Scientist: The target is an XRE family transcriptional regulator from Achromobacter: MQFNSEIFFAAPREAPMEPMRFLEQSEIARCATYRQAVRLAWEQRQPHGMTMRTLAELCGMYPQHVSSYLHEDPLMPSGAPRLNLPADKISVFEAAVGNYAVSQYLIRLGHLTIMQEVIATQGRA

The starting minibinder is: GSEESFEEYIDKNAEQYEILVEAFGLKNKEELIEFVAEQLEEAGVSPEKAKKFAEKFFEFLQKLRKAGNPREAFRAFAKEYPEEYLEILKKNQ

Predicted complex (target, then binder):
Amino acid sequence: MQFNSEIFFAAPREAPMEPMRFLEQSEIARCATYRQAVRLAWEQRQPHGMTMRTLAELCGMYPQHVSSYLHEDPLMPSGAPRLNLPADKISVFEAAVGNYAVSQYLIRLGHLTIMQEVIATQGRA
Amino acid sequence: GSEESFEEYIDKNAEQYEILVEAFGLKNKEELIEFVAEQLEEAGVSPEKAKKFAEKFFEFLQKLRKAGNPREAFRAFAKEYPEEYLEILKKNQ
Repeated sequence: MQFNSEIFFAAPREAPMEPMRFLEQSEIARCATYRQAVRLAWEQRQPHGMTMRTLAELCGMYPQHVSSYLHEDPLMPSGAPRLNLPADKISVFEAAVGNYAVSQYLIRLGHLTIMQEVIATQGRA
Repeated sequence: GSEESFEEYIDKNAEQYEILVEAFGLKNKEELIEFVAEQLEEAGVSPEKAKKFAEKFFEFLQKLRKAGNPREAFRAFAKEYPEEYLEILKKNQ
């Protein structure tokens, strides 16, 4: 595997060809984990034919780290955790794939957590 | 239904709350509020209510950042969460 000089390219310029998409809430709701949300964002990427190599170049990431972020198994065969997409890369990753699935998942997680406590408190009458 | 305790729910998601706090702490206030409001509008919330509740969510995230313990911050904030906002969340689950 070779890195191209494209790793120095900026994230998508000031006006991408397609508007960024919010994915349907029902798709976001199927994500049980951050990893699943990252994988959903990738599966829904535009252009659809984008390769992991291109993603790595657009986001300034190593291809082996991209492979880890997108792997469906959160654990290595050894049982050690695989690397997750770092929080400071979420914005450039979403810009590269053209959708907000990771951010939508995280906001939903925050809202659901608040609801979980409220519902539990109301259920203790 | 399965009745997972609030503590169990928080503990299962602990690493993800750290990501949430870090990711949205990297955005400026106006960016974050606009993004959250757009998500709420996409879920069917009126623009006026979406902005109001995005501002509440921003305030909540600031408290999470300051607390240093996201789990306790979520619990404390949930007890003071406005009923009006909760109705919107229930409609958009």

All structures and binding effects here are computed, not measured.

What happens with Q16→N, L20→F and K90→G in the binder?

Colleague: A large predicted loss, with no reliable pose. Q16 hydrogen-bonds to target Y105 and the backbone of Y34, which shorter asparagine may not reach. Phenylalanine could crowd L20's place against target L106, while K90 only grazes the target. The starting design remains the incumbent.

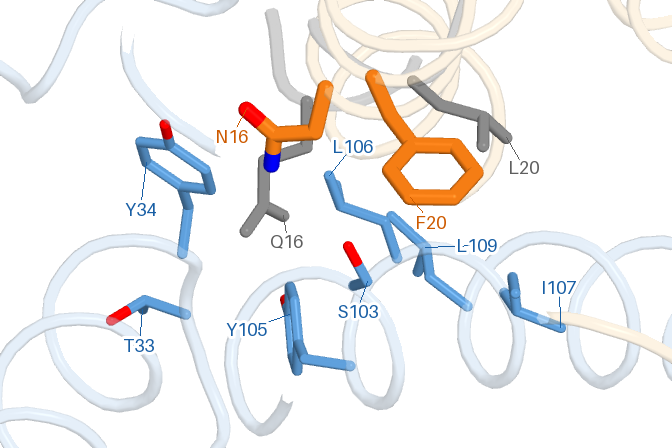
Q16→N and L20→F, overlaid on the earlier pose near target Y34, Y105 and L106, with old side chains gray, new ones orange and target residues blue. Throughout, dashed lines are the polar contacts of just the one model drawn; some don't hold up in repeat predictions, and the text doesn't count them.

Scientist: And N13→D, E22→H and E38→A?

Colleague: They are predicted to impair binding severely, leaving the pose uncertain. The original residues touch target L109, A87 and F22, respectively. Aspartate puts a charge beside leucine, and alanine shortens the reach toward target F22; either could cost.

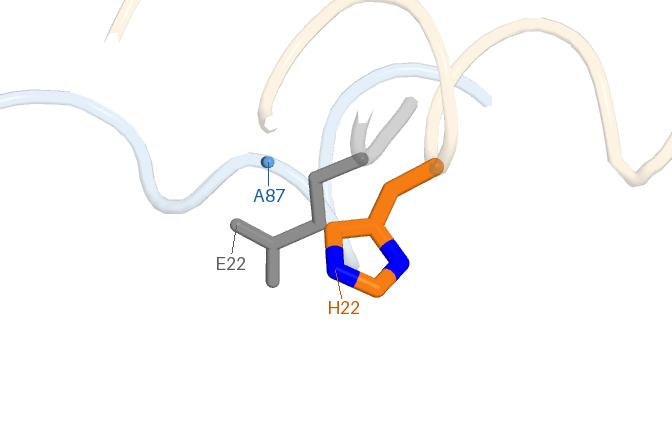
E22→H beside target A87.

Scientist: What about A23→K with V36→L?

Colleague: The predicted loss is large, and no dependable pose emerges. A23 sits just off target A87, I90 and L106, a largely nonpolar spot that may not accommodate a long, charged lysine. Leucine also adds bulk where V36 meets target I107.

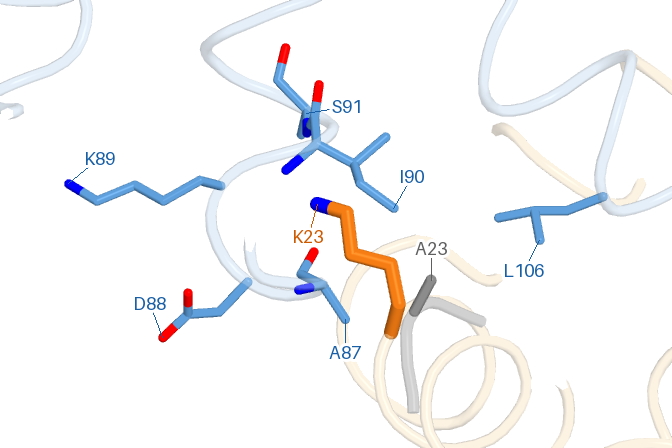
A23→K, overlaid on the earlier pose near target A87, I90 and L106.

Scientist: How do F6→Y, F24→H, K79→G and L86→I fare?

Colleague: Another heavy predicted loss, without a settled pose. F24 lies against target S103, L106 and I107, where polar histidine probably fits less well. F6 touches target Q116 and E117, and L86 touches target V118. K79 has no lasting contact, but glycine could loosen its helix.

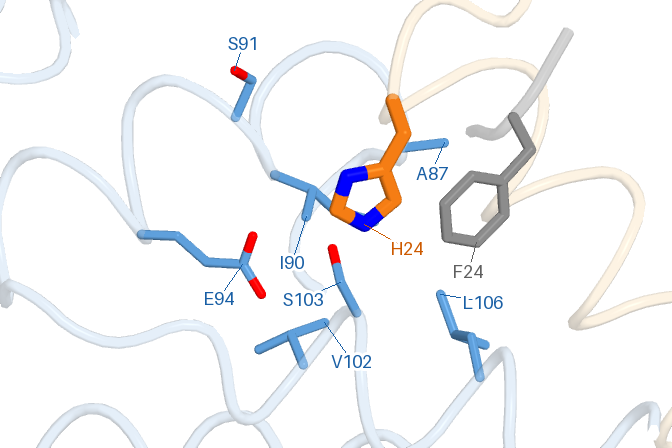
F24→H, overlaid on the earlier pose near target S103 and L106.

Scientist: Suppose we take Q39→G, F74→L, Y81→N and L89→I.

Colleague: That variant is predicted to impair binding. All four positions lose their hold: 39 on target Q104, 74 on target G110, T113 and I114, 81 on target I114, and 89 on target M115. The binder shifts and Q16's hydrogen bonds disappear, perhaps because too much supporting bulk is gone.

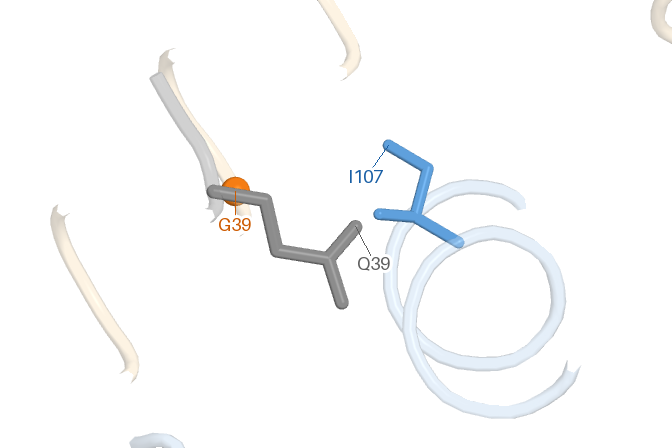
Q39→G near target I107, with the old binder overlaid on the new pose.

Scientist: What if F74→L comes with A23→I instead?

Colleague: The pair gives a large predicted loss and no trustworthy pose. Leucine may cover target T113 and I114 less fully than the ring does. Isoleucine at 23 is nonpolar, so if that position is responsible, size could be what it shares with lysine.

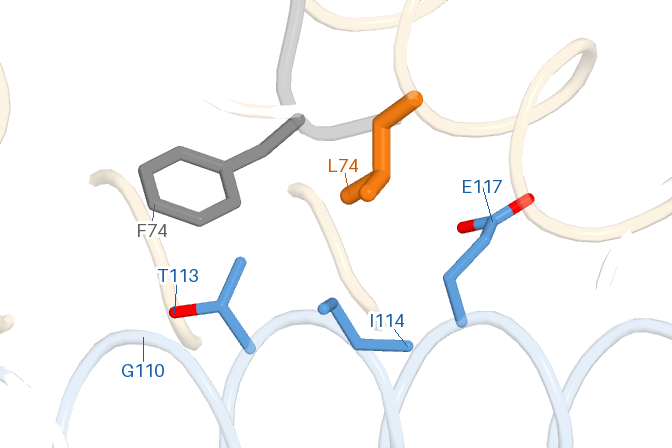
F74→L beside target G110, T113, I114 and E117.

Scientist: And E4→M, E22→A and R75→I?

Colleague: Binding is predicted to suffer badly, with the placement unresolved. E22 rests on target A87, while E4 and R75 only brush target Q116 and E117, respectively. Such modest contacts don't explain so large an effect.

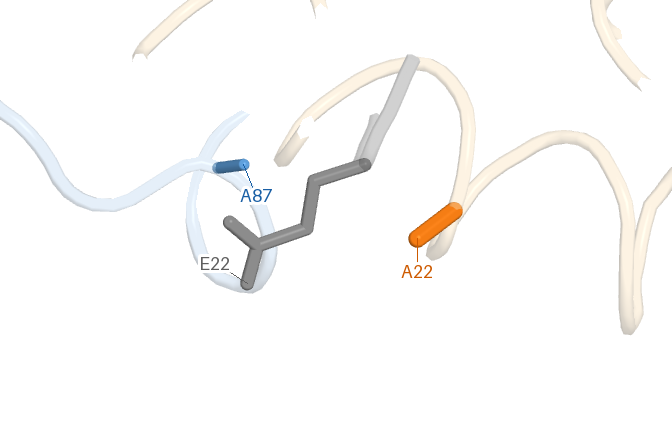
E22→A, overlaid on the earlier pose beside target A87.

Scientist: What comes of E4→S, I19→Y and F57→A?

Colleague: A steep predicted loss, with no convincing pose. I19 fits against target Y34 and L106, where tyrosine may be too big. Alanine removes the ring that F57 lays over target G110 and H111. E4's contact is marginal.

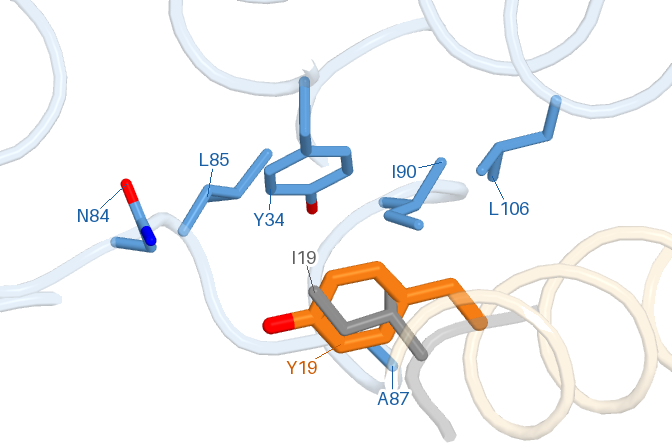
I19→Y near target Y34, A87 and L106.

Scientist: How about E38→K, F74→D, K79→Y and L89→R?

Colleague: These are predicted to impair binding greatly, and the pose is undefined. Charges replace hydrophobic side chains at 74, against target I114, and at 89, against target M115; burying them is probably costly. The charge beside target F22 also reverses.

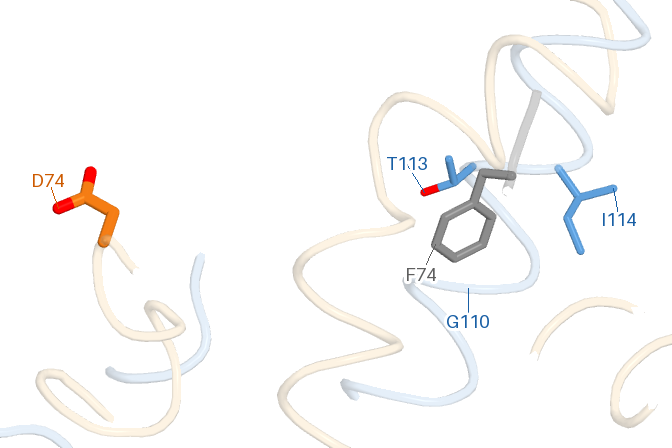
F74→D, overlaid on the earlier pose near target G110, T113 and I114.

Scientist: And two tryptophans, L20→W and L89→W?

Colleague: Again the predicted loss is large, with no credible pose. The leucines contact target L106 and M115, respectively. Tryptophan keeps the hydrophobic character, but at least one site may lack room for it.

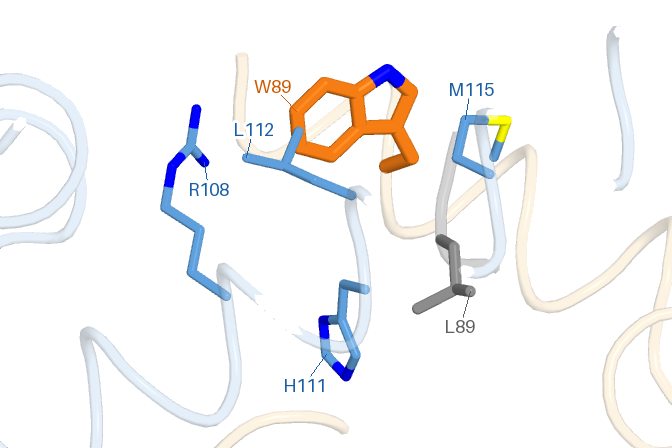
L89→W near target R108, H111, L112 and M115.

Scientist: What do L26→I, E38→M, A43→R and R75→W do?

Colleague: They bring a major predicted loss and leave the binder without a clear placement. L26 touches target D88 and E38 touches target F22, while R75 contributes little and A43 has no persistent contact. The contacts offer no clear cause.

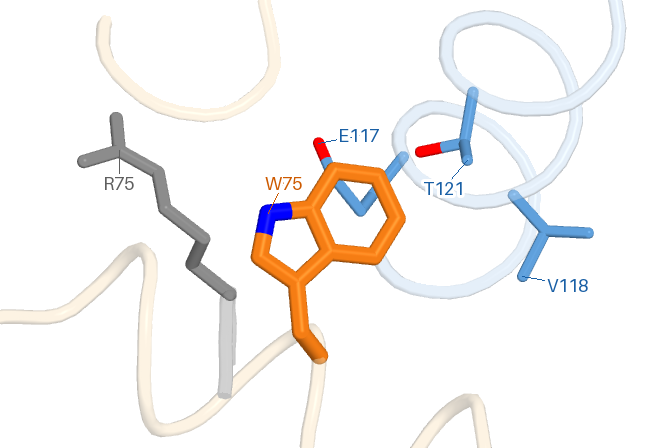
R75→W, overlaid on the earlier pose near target E117, V118 and T121.

Scientist: Take F6→Y, Q16→L and E22→R.

Colleague: That set is predicted to impair binding sharply, with no reliable pose. Leucine cannot make Q16's hydrogen bonds to target Y34 and Y105. As with asparagine, lost anchoring is plausible, though the changes beside target Q116 and A87 could also matter.

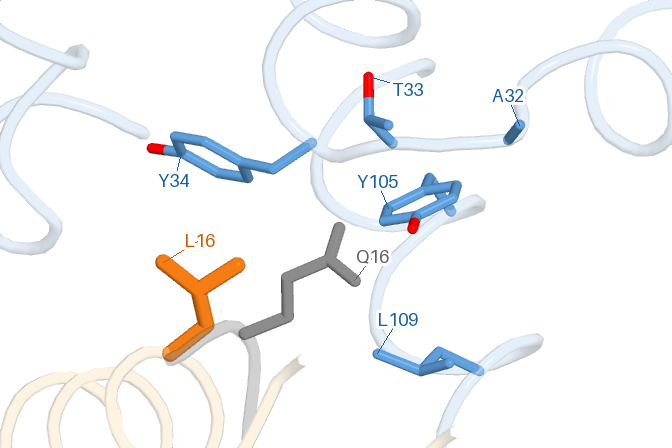
Q16→L, overlaid on the earlier pose near target Y34, Y105 and L109.

Scientist: What about Y9→F, E38→W and F57→H?

Colleague: A predicted loss. F9 keeps target T113 and Q116 and adds L109 and L112, and W38 still meets target F22. But H57 only skims target I107 and H111, so losing F57's packing may outweigh the additions. The starting design is still the incumbent.

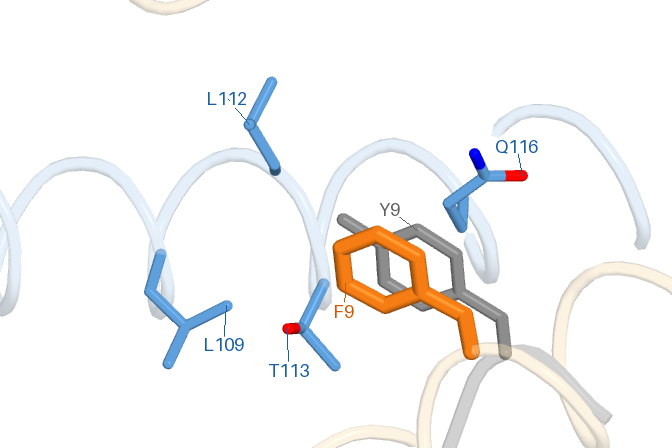
Y9→F beside target L109, L112, T113 and Q116.

Scientist: And L26→H with E38→H?

Colleague: A large predicted gain, making this the incumbent. H26 gives up the contact with target D88, H38 keeps the one with target F22, and binder K27 gains a hydrogen bond to target S91. Histidine may stack well on phenylalanine, but tryptophan's variant lost, and neither change is tested alone.

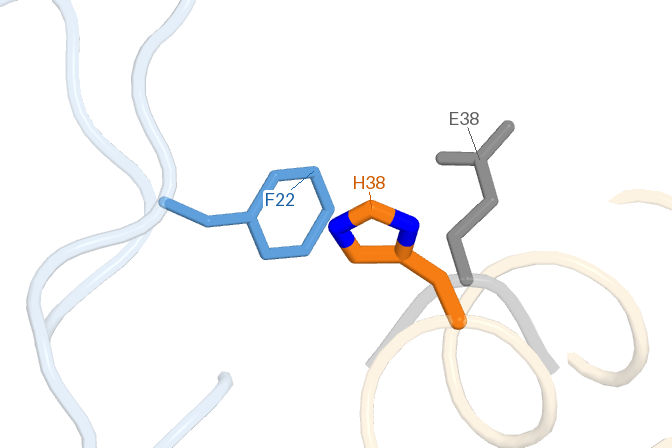
E38→H beside target F22.

Scientist: From there, what of F6→H, L20→I, F57→Y and L86→A?

Colleague: They are predicted to impair binding severely. H6 adds a hydrogen bond to target E117, and I20 still touches target L106. However, Y57 only grazes the area around target G110 that F57 covers, and A86 loses target V118. The pose moves, and Y85's hydrogen bond to target H111 breaks. Poorer packing probably outweighs the new bond.

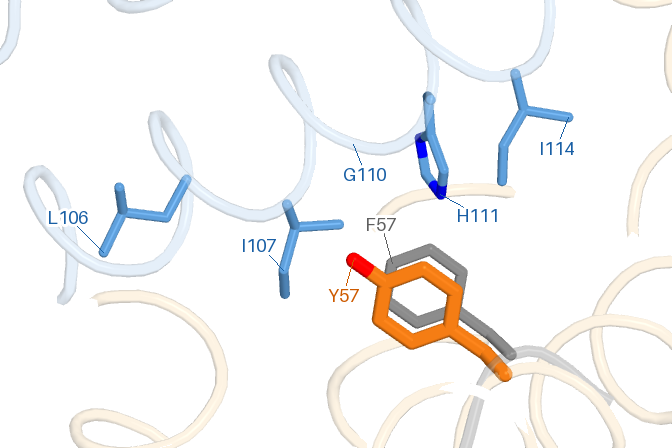
F57→Y near target I107, G110, H111 and I114.

Scientist: How do E3→Q, Y17→L, V36→S and F60→M compare with the incumbent?

Colleague: They are predicted to improve binding, and all are carried forward. L17 keeps target L109 and T113, despite losing tyrosine's hydrogen bond to the latter. S36 trades contact with target I107 for a hydrogen bond to target H111. Flexible M60 reaches target I114, which F60 no longer holds in the incumbent. Q3 stays off the interface, and K27's bond disappears. The new contacts may help, but no single change can take credit.

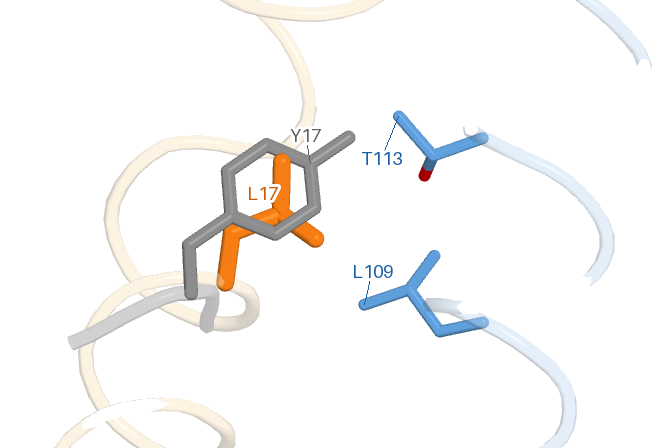
Y17→L beside target L109 and T113.

Scientist: And F57→D with Q93→L?

Colleague: The pair gives a predicted loss, so the incumbent stays. L93 extends its contact from target M115 to R108, H111 and L112. D57 hydrogen-bonds to target H111 but gives up the ring's packing on target G110, H111 and I114, which is probably worth more.

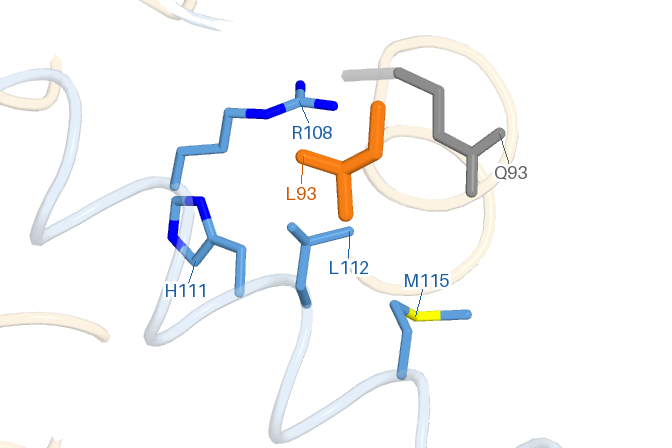
Q93→L near target R108, H111, L112 and M115.

Scientist: What happens with F74→Y, P82→K and L89→I?

Colleague: A predicted gain, and the variant becomes the incumbent. Y74 keeps a ring on target I114 but lets go of T113. K82 reaches target Q122, and replacing proline may steady its helix. I89 only brushes target M115, V118 and I119, where leucine sits firmly against H111, I114 and M115. Elsewhere, binder Y9, I10 and Q16 gain contacts while E4 and F35 lose some, so the cause is uncertain.

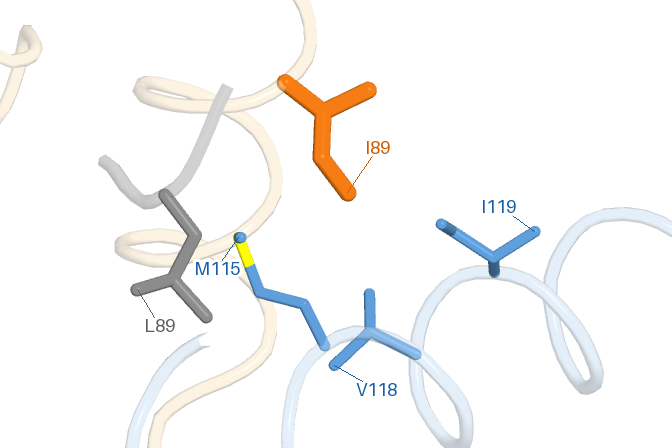
L89→I near target M115, V118 and I119, with the old binder overlaid on the new pose.

Scientist: Which design is best overall?

Colleague: That one, with a large predicted gain over the start and a confidently modelled interface. It carries E3→Q, Y17→L, L26→H, V36→S, E38→H, F60→M, F74→Y, P82→K and L89→I, giving: GSQESFEEYIDKNAEQLEILVEAFGHKNKEELIEFSAHQLEEAGVSPEKAKKFAEKFFEMLQKLRKAGNPREAYRAFAKEYKEEYLEIIKKNQ

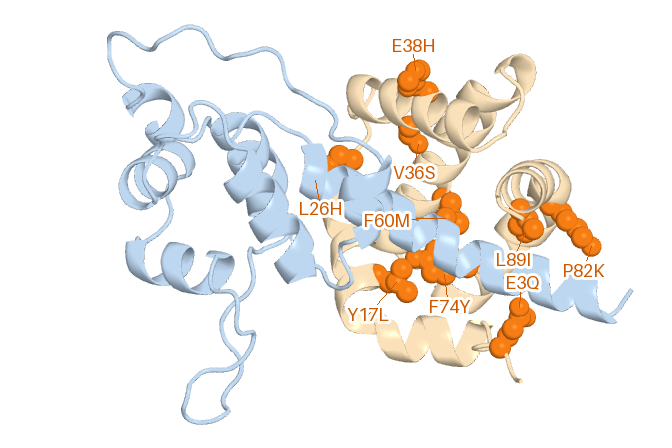
The final complex, with the target pale blue, the binder pale orange and side chains that differ from the start as orange spheres.

Scientist: So what does this target want from a binder?

Colleague: The predictions favor mostly hydrophobic cover along the target helix from S103 to Q122. Binder L17, I19, L20 and F24 cover target L106, I107 and L109, with F6 and Y9 near target T113 and Q116. Phenylalanine at 57 lies over target G110 and H111, and methionine at 60 and an aromatic at 74 meet target I114. The polar anchors are Q16, bonded to target Y34 and Y105, and Y85, bonded to target H111. The histidines at 26 and 38 are favored as a pair.

The predictions disfavor enlarging 19, 20 or 23, replacing Q16, E22 or F57, and putting charges at 74 or 89. Every change came with others, so these preferences for individual positions remain inferences.